An aspartate near the end of a helix stands out on this face of the target, 4-oxalocrotonate tautomerase from Alphaproteobacteria. The binder is an antibody Fv with two chains, VH and VL. None of these binders has been made or tested, so structures and binding effects alike are predictions.

Target: MTMAITTIRIDYASLPDGFDQSRKDAVAEAIESQLRDSGIKADASDVISHLKIELPTCGLAAAATVLADLGLI

Starting design: VH: EVQLVQSGAEVKKPGESLKISCKGSGYTFTDASIGWVRQMPGKGLEWMGIIYPIYSKTRYSPSFQGQVTISADKSITTAYLQWSSLKASDTAMYYCARLPKIKKHFVIDLWGQGTLVTVSS VL: DIVMTQTPLSSPVTLGQPASISCRSSQSLESEDTDNGLSWLQQRPGQPPRLLIYEASIRFSGVPDRFSGSGAGTDFTLKISRVEAEDVGVYYCMQDARFPYTFGGGTKVEIK

Co-folded model of the target and the binder:
């Protein structure tokens, strides 16, 4: 069975003020772990121009709750 | 040397407030999360909550939500655990713990020395 | 919440003999690539806990090689190949796969 993947792009200009943009890799790592702590098998990375979040499409609704709580959406 | 140093033991009465501290040193404070763990006398370990200094967010275990406040001050690399009104049942040892990300998980790699809180009339 | 069940509750061991501690989780702790969010902690009398094993089987820096961890999914084991006097204390498994993180009830290791 093929798992569909959803990719979310979050531009650095859209990050809330509490996020340390001098530490973009650390921000991505923390988001990844917080999504995984909520049962979402996500990968998050700093790809220079933005934060990239990849996750199984079936987990998108739960991921949206976590991301909204962080102020990312 | 990487250290977590907690504030000293406290003896309090029910209804009093308290804020205990955990100072991290020897590492970049925003590289790891800080958690608080309770150990009641003669009992095991209980996870209370975690703060993510990198974006100033806190997450509580359900049984501690609304019972305590976890916060941090990045400028002095210090995390806090705080009660607005202590109960006798809050008598316990409280540990802070550092959780760097290792592979896909936050992993506790360092513990503070503990702060004994005694709440009695 | 993931419930962690730890056995035995107490493990009296003759000095130099092996000890084995079991931990079972109510849900799988396995992520992709066979990573497991399971740590083993040691709490010596009067001391804070310290990390022994993470990811079920990886020894933390400075931990003697007589400590080993194994298991995956829901079943995990910590082994001490030859118990020494300094190994006296309480051992906890802890899962960090899902928040809130949860601990096993602990296993007291003592020299008989």

That aspartate is D37. Binder residues always carry a VH or VL prefix, and unprefixed residues belong to the target. Numbering runs sequentially along each chain and follows no antibody scheme. Each candidate is built on and compared with the baseline, the best design so far.

VH Y55 in CDR-H2 rests against F19, A30 and L70, and hydrogen-bonds to Q34 and the A30 backbone. VL F99 in CDR-L3 lies against D37, their backbones hydrogen-bonded. Is a candidate with VH Y55N and VL F99A predicted to be the better binder?

Result: No, it is predicted to be worse, and its placement is too uncertain to read contacts from. Removing two aromatic rings plausibly costs packing, but neither substitution is isolated.

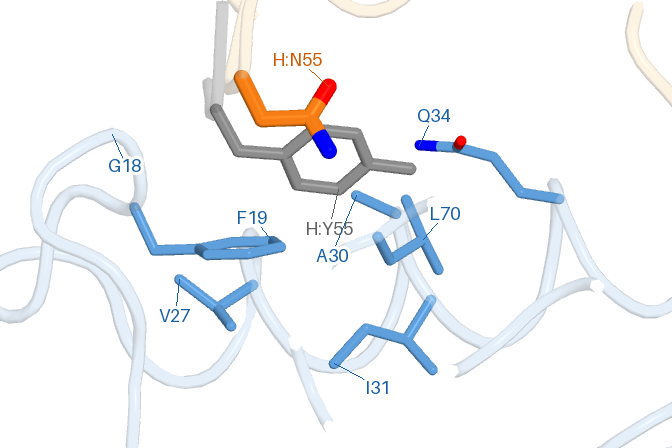
VH Y55N near F19, A30, Q34 and L70, with the old side chain gray, the new one orange and target residues blue. Only one of the repeated predictions is pictured each time, with dashes for its possible hydrogen bonds; the description keeps to bonds found in a majority of the models.

Suppose the baseline acquires VH K103D, at a CDR-H3 position with no lasting target contact, and VL F99L, replacing the ring against D37. Which way would binding move?

Result: Sharply upward, the prediction says, and both substitutions enter the baseline. VL L99 keeps the packing and backbone bond with D37, while VH D103 has no lasting partner. VH Y52 gains contacts with S33 and D37, and VH Y55 bonds to the I31 backbone, though VH K101 loses its bonds to E29 and its S33 contact. The loops may settle more favorably, through either substitution or both.

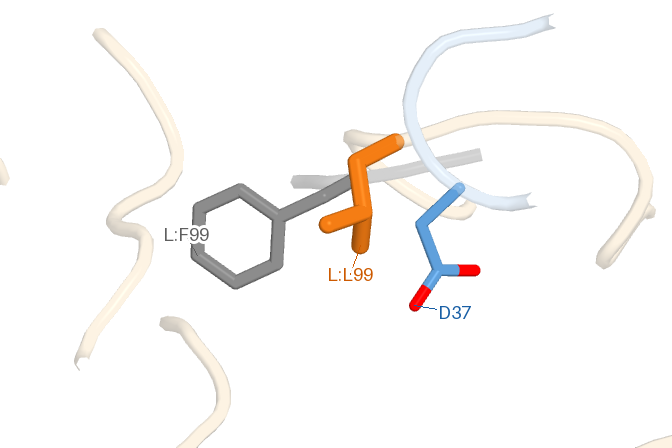
VL F99L beside the target's D37.

In this baseline, VH K57 of CDR-H2 forms a salt bridge with D69 and leans on L70. Does VH K57N weaken or strengthen the association?

Result: It greatly weakens the predicted association. The asparagine hydrogen-bonds to Q34 but gives up both former partners. VH Y52 also leaves S33, and VH Y55 loses its bonds to the target backbone. A short polar side chain probably cannot replace lysine's methylene groups against L70.

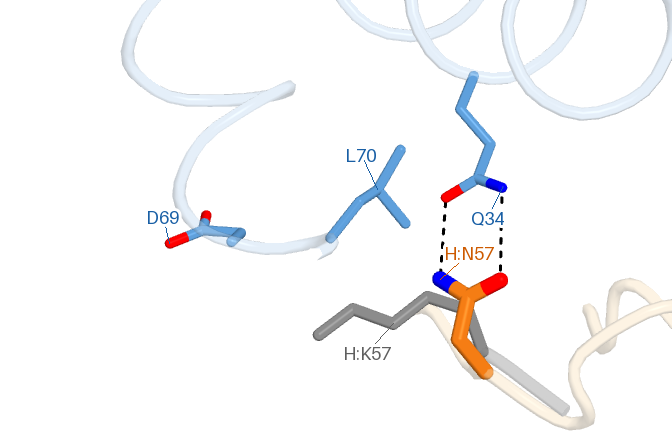
VH K57N with Q34, D69 and L70.

VH I50 in CDR-H2 only grazes D37, whereas VL Y101 in CDR-L3 presses against it and supplies a hydrogen bond. What do VH I50L and VL Y101A together do to complex formation?

Result: Complex formation is predicted to be strongly disfavored, and no reliable arrangement emerges. Losing the tyrosine's hold on D37 is the likelier cause, although the leucine may contribute.

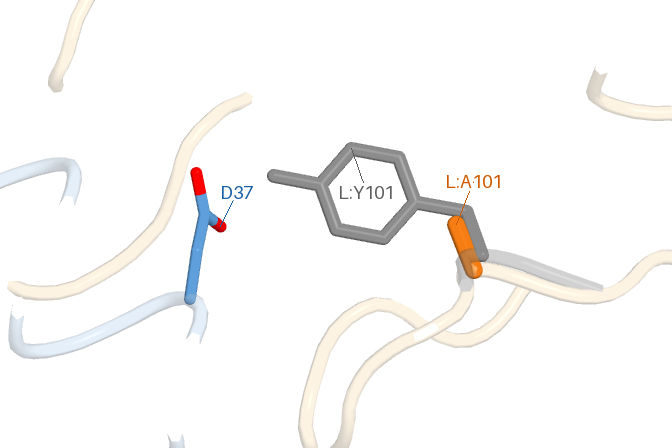
VL Y101A beside D37, with the candidate laid onto the baseline's pose.

VH F106 in CDR-H3 lies across E29, E32, S33 and R36 on the helix, while VH K57 meets D69 and L70. Would VH K57R with VH F106Q disrupt binding?

Result: Yes, predicted binding is badly disrupted. VH R57 still touches L70 but trades the salt bridge for a bond to the D69 backbone. VH Q106 hydrogen-bonds to D37 yet retains only S33 of the ring's partners. Lost helix coverage may outweigh the new bonds, though the two effects cannot be separated.

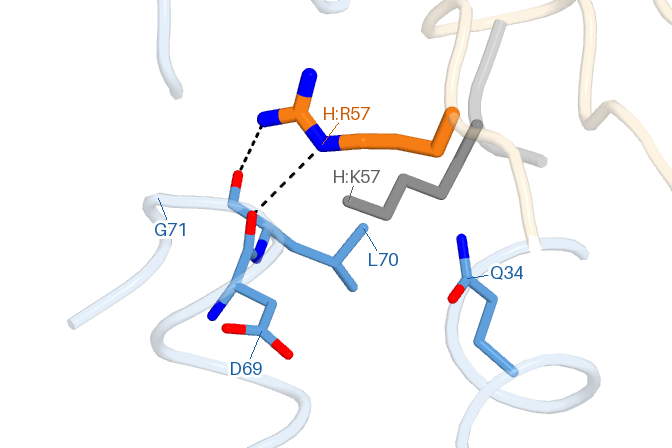
VH K57R with Q34, D69, L70 and G71.

VH Y55 now nestles among F19, A30, I31 and L70, bonding to Q34 and the backbones of A30 and I31. Is the VH Y55L candidate predicted to bind better?

Result: No, it is predicted to be comparable, so the baseline keeps its tyrosine. Leucine touches only A30, and VH I54 picks up contact with R23. The contacts do not readily explain this tolerance. Perhaps the tyrosine's hydrogen bonds only just repay the cost of shedding water.

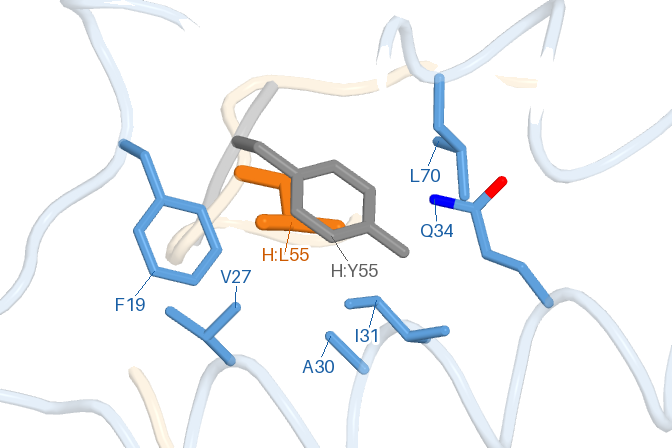
VH Y55L among F19, A30, I31, Q34 and L70.

VH T28 in CDR-H1 just brushes R23, and VH F106 spans the helix from E29 to R36. If the baseline takes on VH T28D and VH F106Y, where does binding go?

Result: Probably nowhere, as predicted binding stays flat, and neither is kept. VH D28 forms a salt bridge with R23. VH Y106 still covers E32, S33 and R36, and adds hydrogen bonds to E32 and the E29 backbone. Competition from water may make these bonds worth little, or the substitutions may offset each other.

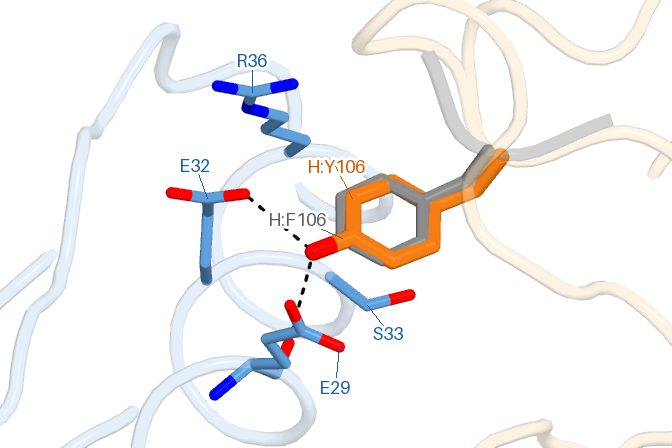
VH F106Y with E29, E32, S33 and R36.

VH L99, in CDR-H3, makes no persistent contact with the target. Does VH L99K weaken or strengthen the association?

Result: It strengthens the modelled association and joins the baseline. The lysine forms a salt bridge with D37, probably helping by giving that carboxylate a positive partner. An unfavorable approach of VH K101 to R36 also disappears, although a backbone bond from VH K104 to R36 and a salt bridge from VL D35 to K41 are lost.

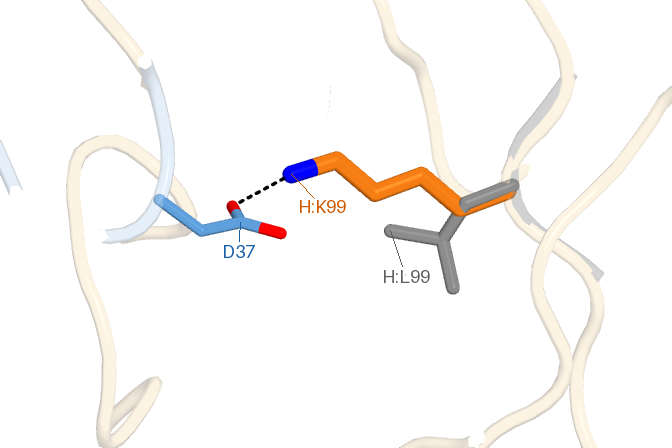
VH L99K beside the target's D37.

VH K57 still engages D69 and L70, and VH F106 now covers E32, S33 and R36. How does complex formation respond to VH K57V with VH F106N?

Result: It is predicted to be disfavored. Valine keeps L70 but loses D69, and asparagine touches only S33. A new salt bridge from VH K101 to E29 does not compensate. The missing ring is a plausible cause, though this pair alone cannot establish it.

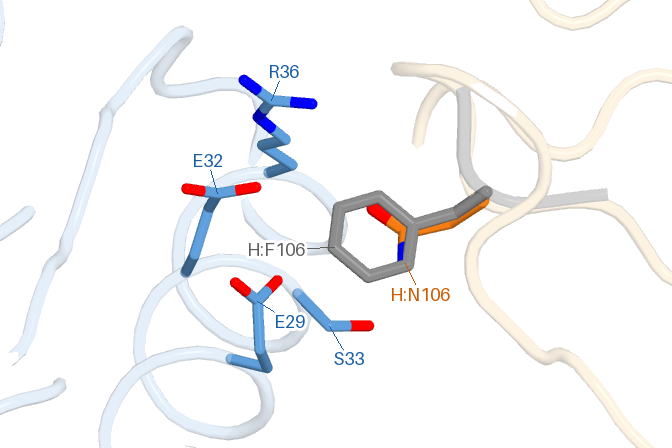
VH F106N with E29, E32, S33 and R36.

VH Y52 in CDR-H2 sits against S33 and Q34 and hydrogen-bonds to D37, while VH F106 covers E32, S33 and R36. Would VH Y52F with VH F106V disrupt binding?

Result: Yes, a severe loss is predicted, with no trustworthy structure of the complex. Phenylalanine lacks the hydroxyl that serves D37, and valine is probably too small to span the helix. Either or both could be responsible.

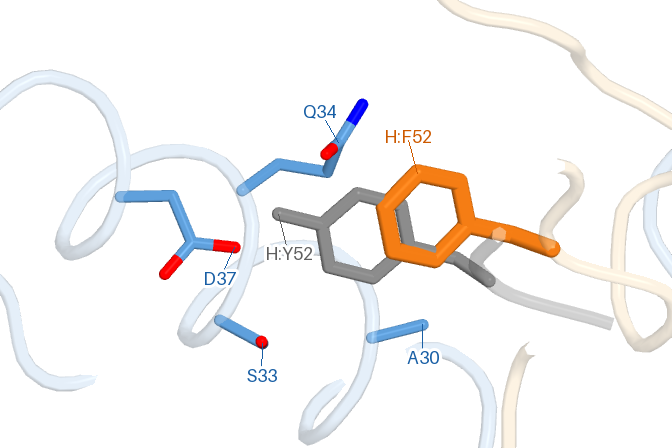
VH Y52F with A30, S33, Q34 and D37.

VH Y52 meets S33, Q34 and D37, and nearby VH Y55 reaches F19, A30, I31, Q34 and L70. Is a candidate with VH Y52R and VH Y55H predicted to be the better binder?

Result: No, it is predicted to be far worse. Arginine lies along A30, S33 and Q34, bonds to S33 and forms a salt bridge with D37, while histidine retains only L70. The links from VH K57 to D69 and VH R59 to S38 vanish. With VH K99 already at D37, another positive charge may crowd the site, but the histidine could share the blame.

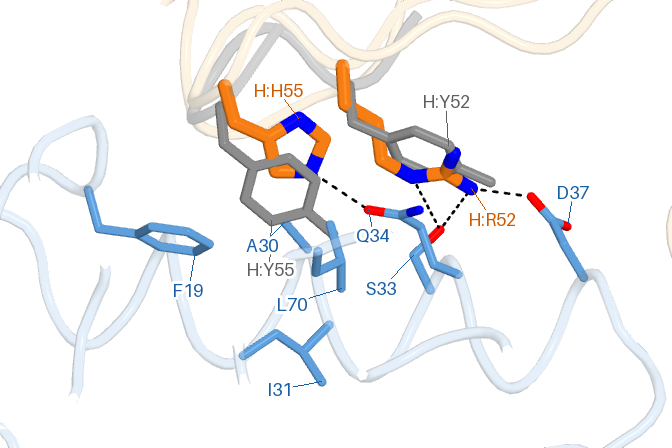
VH Y52R and VH Y55H with F19, A30, S33, Q34, D37 and L70.

VL D33 in CDR-L1 has no regular target partner, whereas VH K57 has D69 and L70. If the baseline acquires VH K57V and VL D33S, which way would binding move?

Result: It is expected to stay level, and the baseline stands. Valine preserves the L70 contact without the salt bridge, and serine only skims K41. Set beside VH K57N, this suggests that nonpolar contact with L70 matters more than the charge pair, unless VL D33S hides a loss.

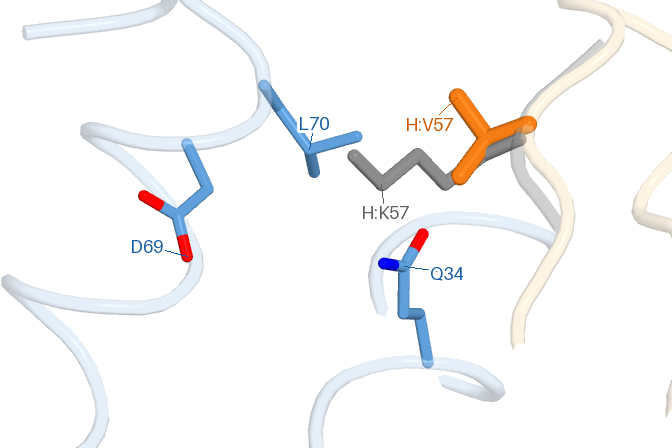
VH K57V with Q34, D69 and L70.

VL L99 rests its side chain on D37 and shares a backbone hydrogen bond with it. Does VL L99N weaken or strengthen the association?

Result: It weakens the predicted association. The backbone bond survives, but the packing is gone. VH Y52 shifts from S33 to A30, and VH R59 loses its bond to S38. The position seems to need nonpolar bulk as well as a well-placed backbone.

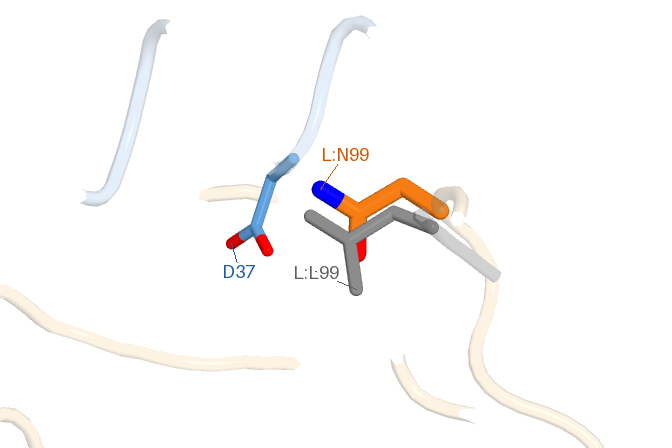
VL L99N beside the target's D37.

The ring of VH F106 lies over E32, S33 and R36. What does VH F106L alone do to complex formation?

Result: Complex formation is predicted to be heavily disfavored. Leucine reaches only S33, and VH Y55 loses its bond to the I31 backbone. Hydrophobicity alone is apparently insufficient, and a broad, flat ring probably suits this helical surface better. That also fits the losses in candidates carrying glutamine, asparagine or valine here.

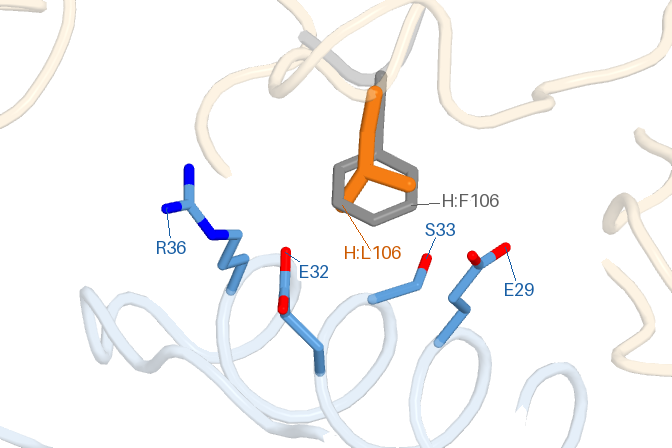
VH F106L with E29, E32, S33 and R36.

VH F106 covers E32, S33 and R36, and VL L99 holds D37 through both side chain and backbone. Would VH F106Y with VL L99P disrupt binding?

Result: Yes, predicted binding falls. Tyrosine keeps the ring's contacts and bonds to E32 and the E29 backbone. Proline touches D37 and S38 but loses the backbone bond, while VL R98 leaves G39 and VH K101 leaves E29. Since the tyrosine is tolerated in another pairing, the likelier cause is proline, which has no backbone NH to donate.

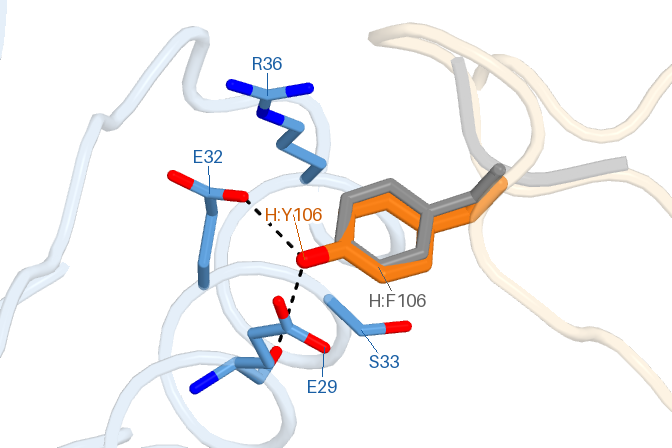
VH F106Y alongside E29, E32, S33 and R36.

The best design overall carries VH L99K, VH K103D and VL F99L. It has a confidently modelled interface and is predicted to bind far better than the start.

Final design: VH: EVQLVQSGAEVKKPGESLKISCKGSGYTFTDASIGWVRQMPGKGLEWMGIIYPIYSKTRYSPSFQGQVTISADKSITTAYLQWSSLKASDTAMYYCARKPKIDKHFVIDLWGQGTLVTVSS VL: DIVMTQTPLSSPVTLGQPASISCRSSQSLESEDTDNGLSWLQQRPGQPPRLLIYEASIRFSGVPDRFSGSGAGTDFTLKISRVEAEDVGVYYCMQDARLPYTFGGGTKVEIK

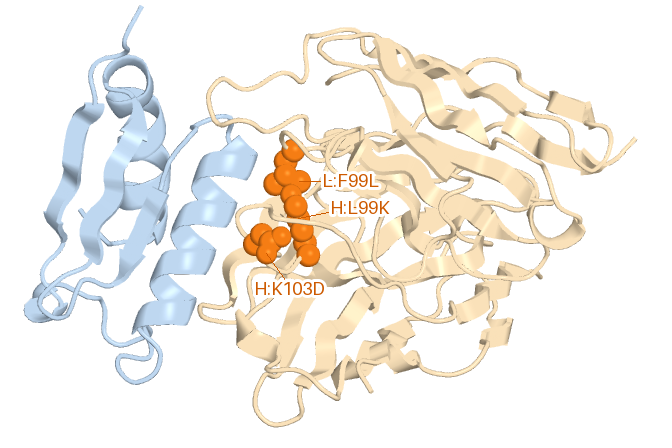
The whole final complex, with the target pale blue, the binder pale orange and the side chains that differ from the start as orange spheres.

The predictions favor a binder that surrounds D37. That means a lysine at VH 99 for its charge, and at VL 99 a nonpolar side chain such as leucine that leaves the backbone bond intact. They also favor retaining its hydrogen-bond partners VH Y52 and VL Y101, though the evidence for these, as for VH D103, comes only from paired substitutions.

Elsewhere they favor an aromatic ring at VH 106 across E32, S33 and R36, and a side chain at VH 57 with nonpolar surface for L70. VH 55 is more forgiving, accepting leucine as well as tyrosine. They argue against shrinking VH 106, placing asparagine at VH 57 or VL 99, and probably proline at VL 99. Extra polar bonds do not reliably improve predicted binding, least of all when they come at the expense of packing.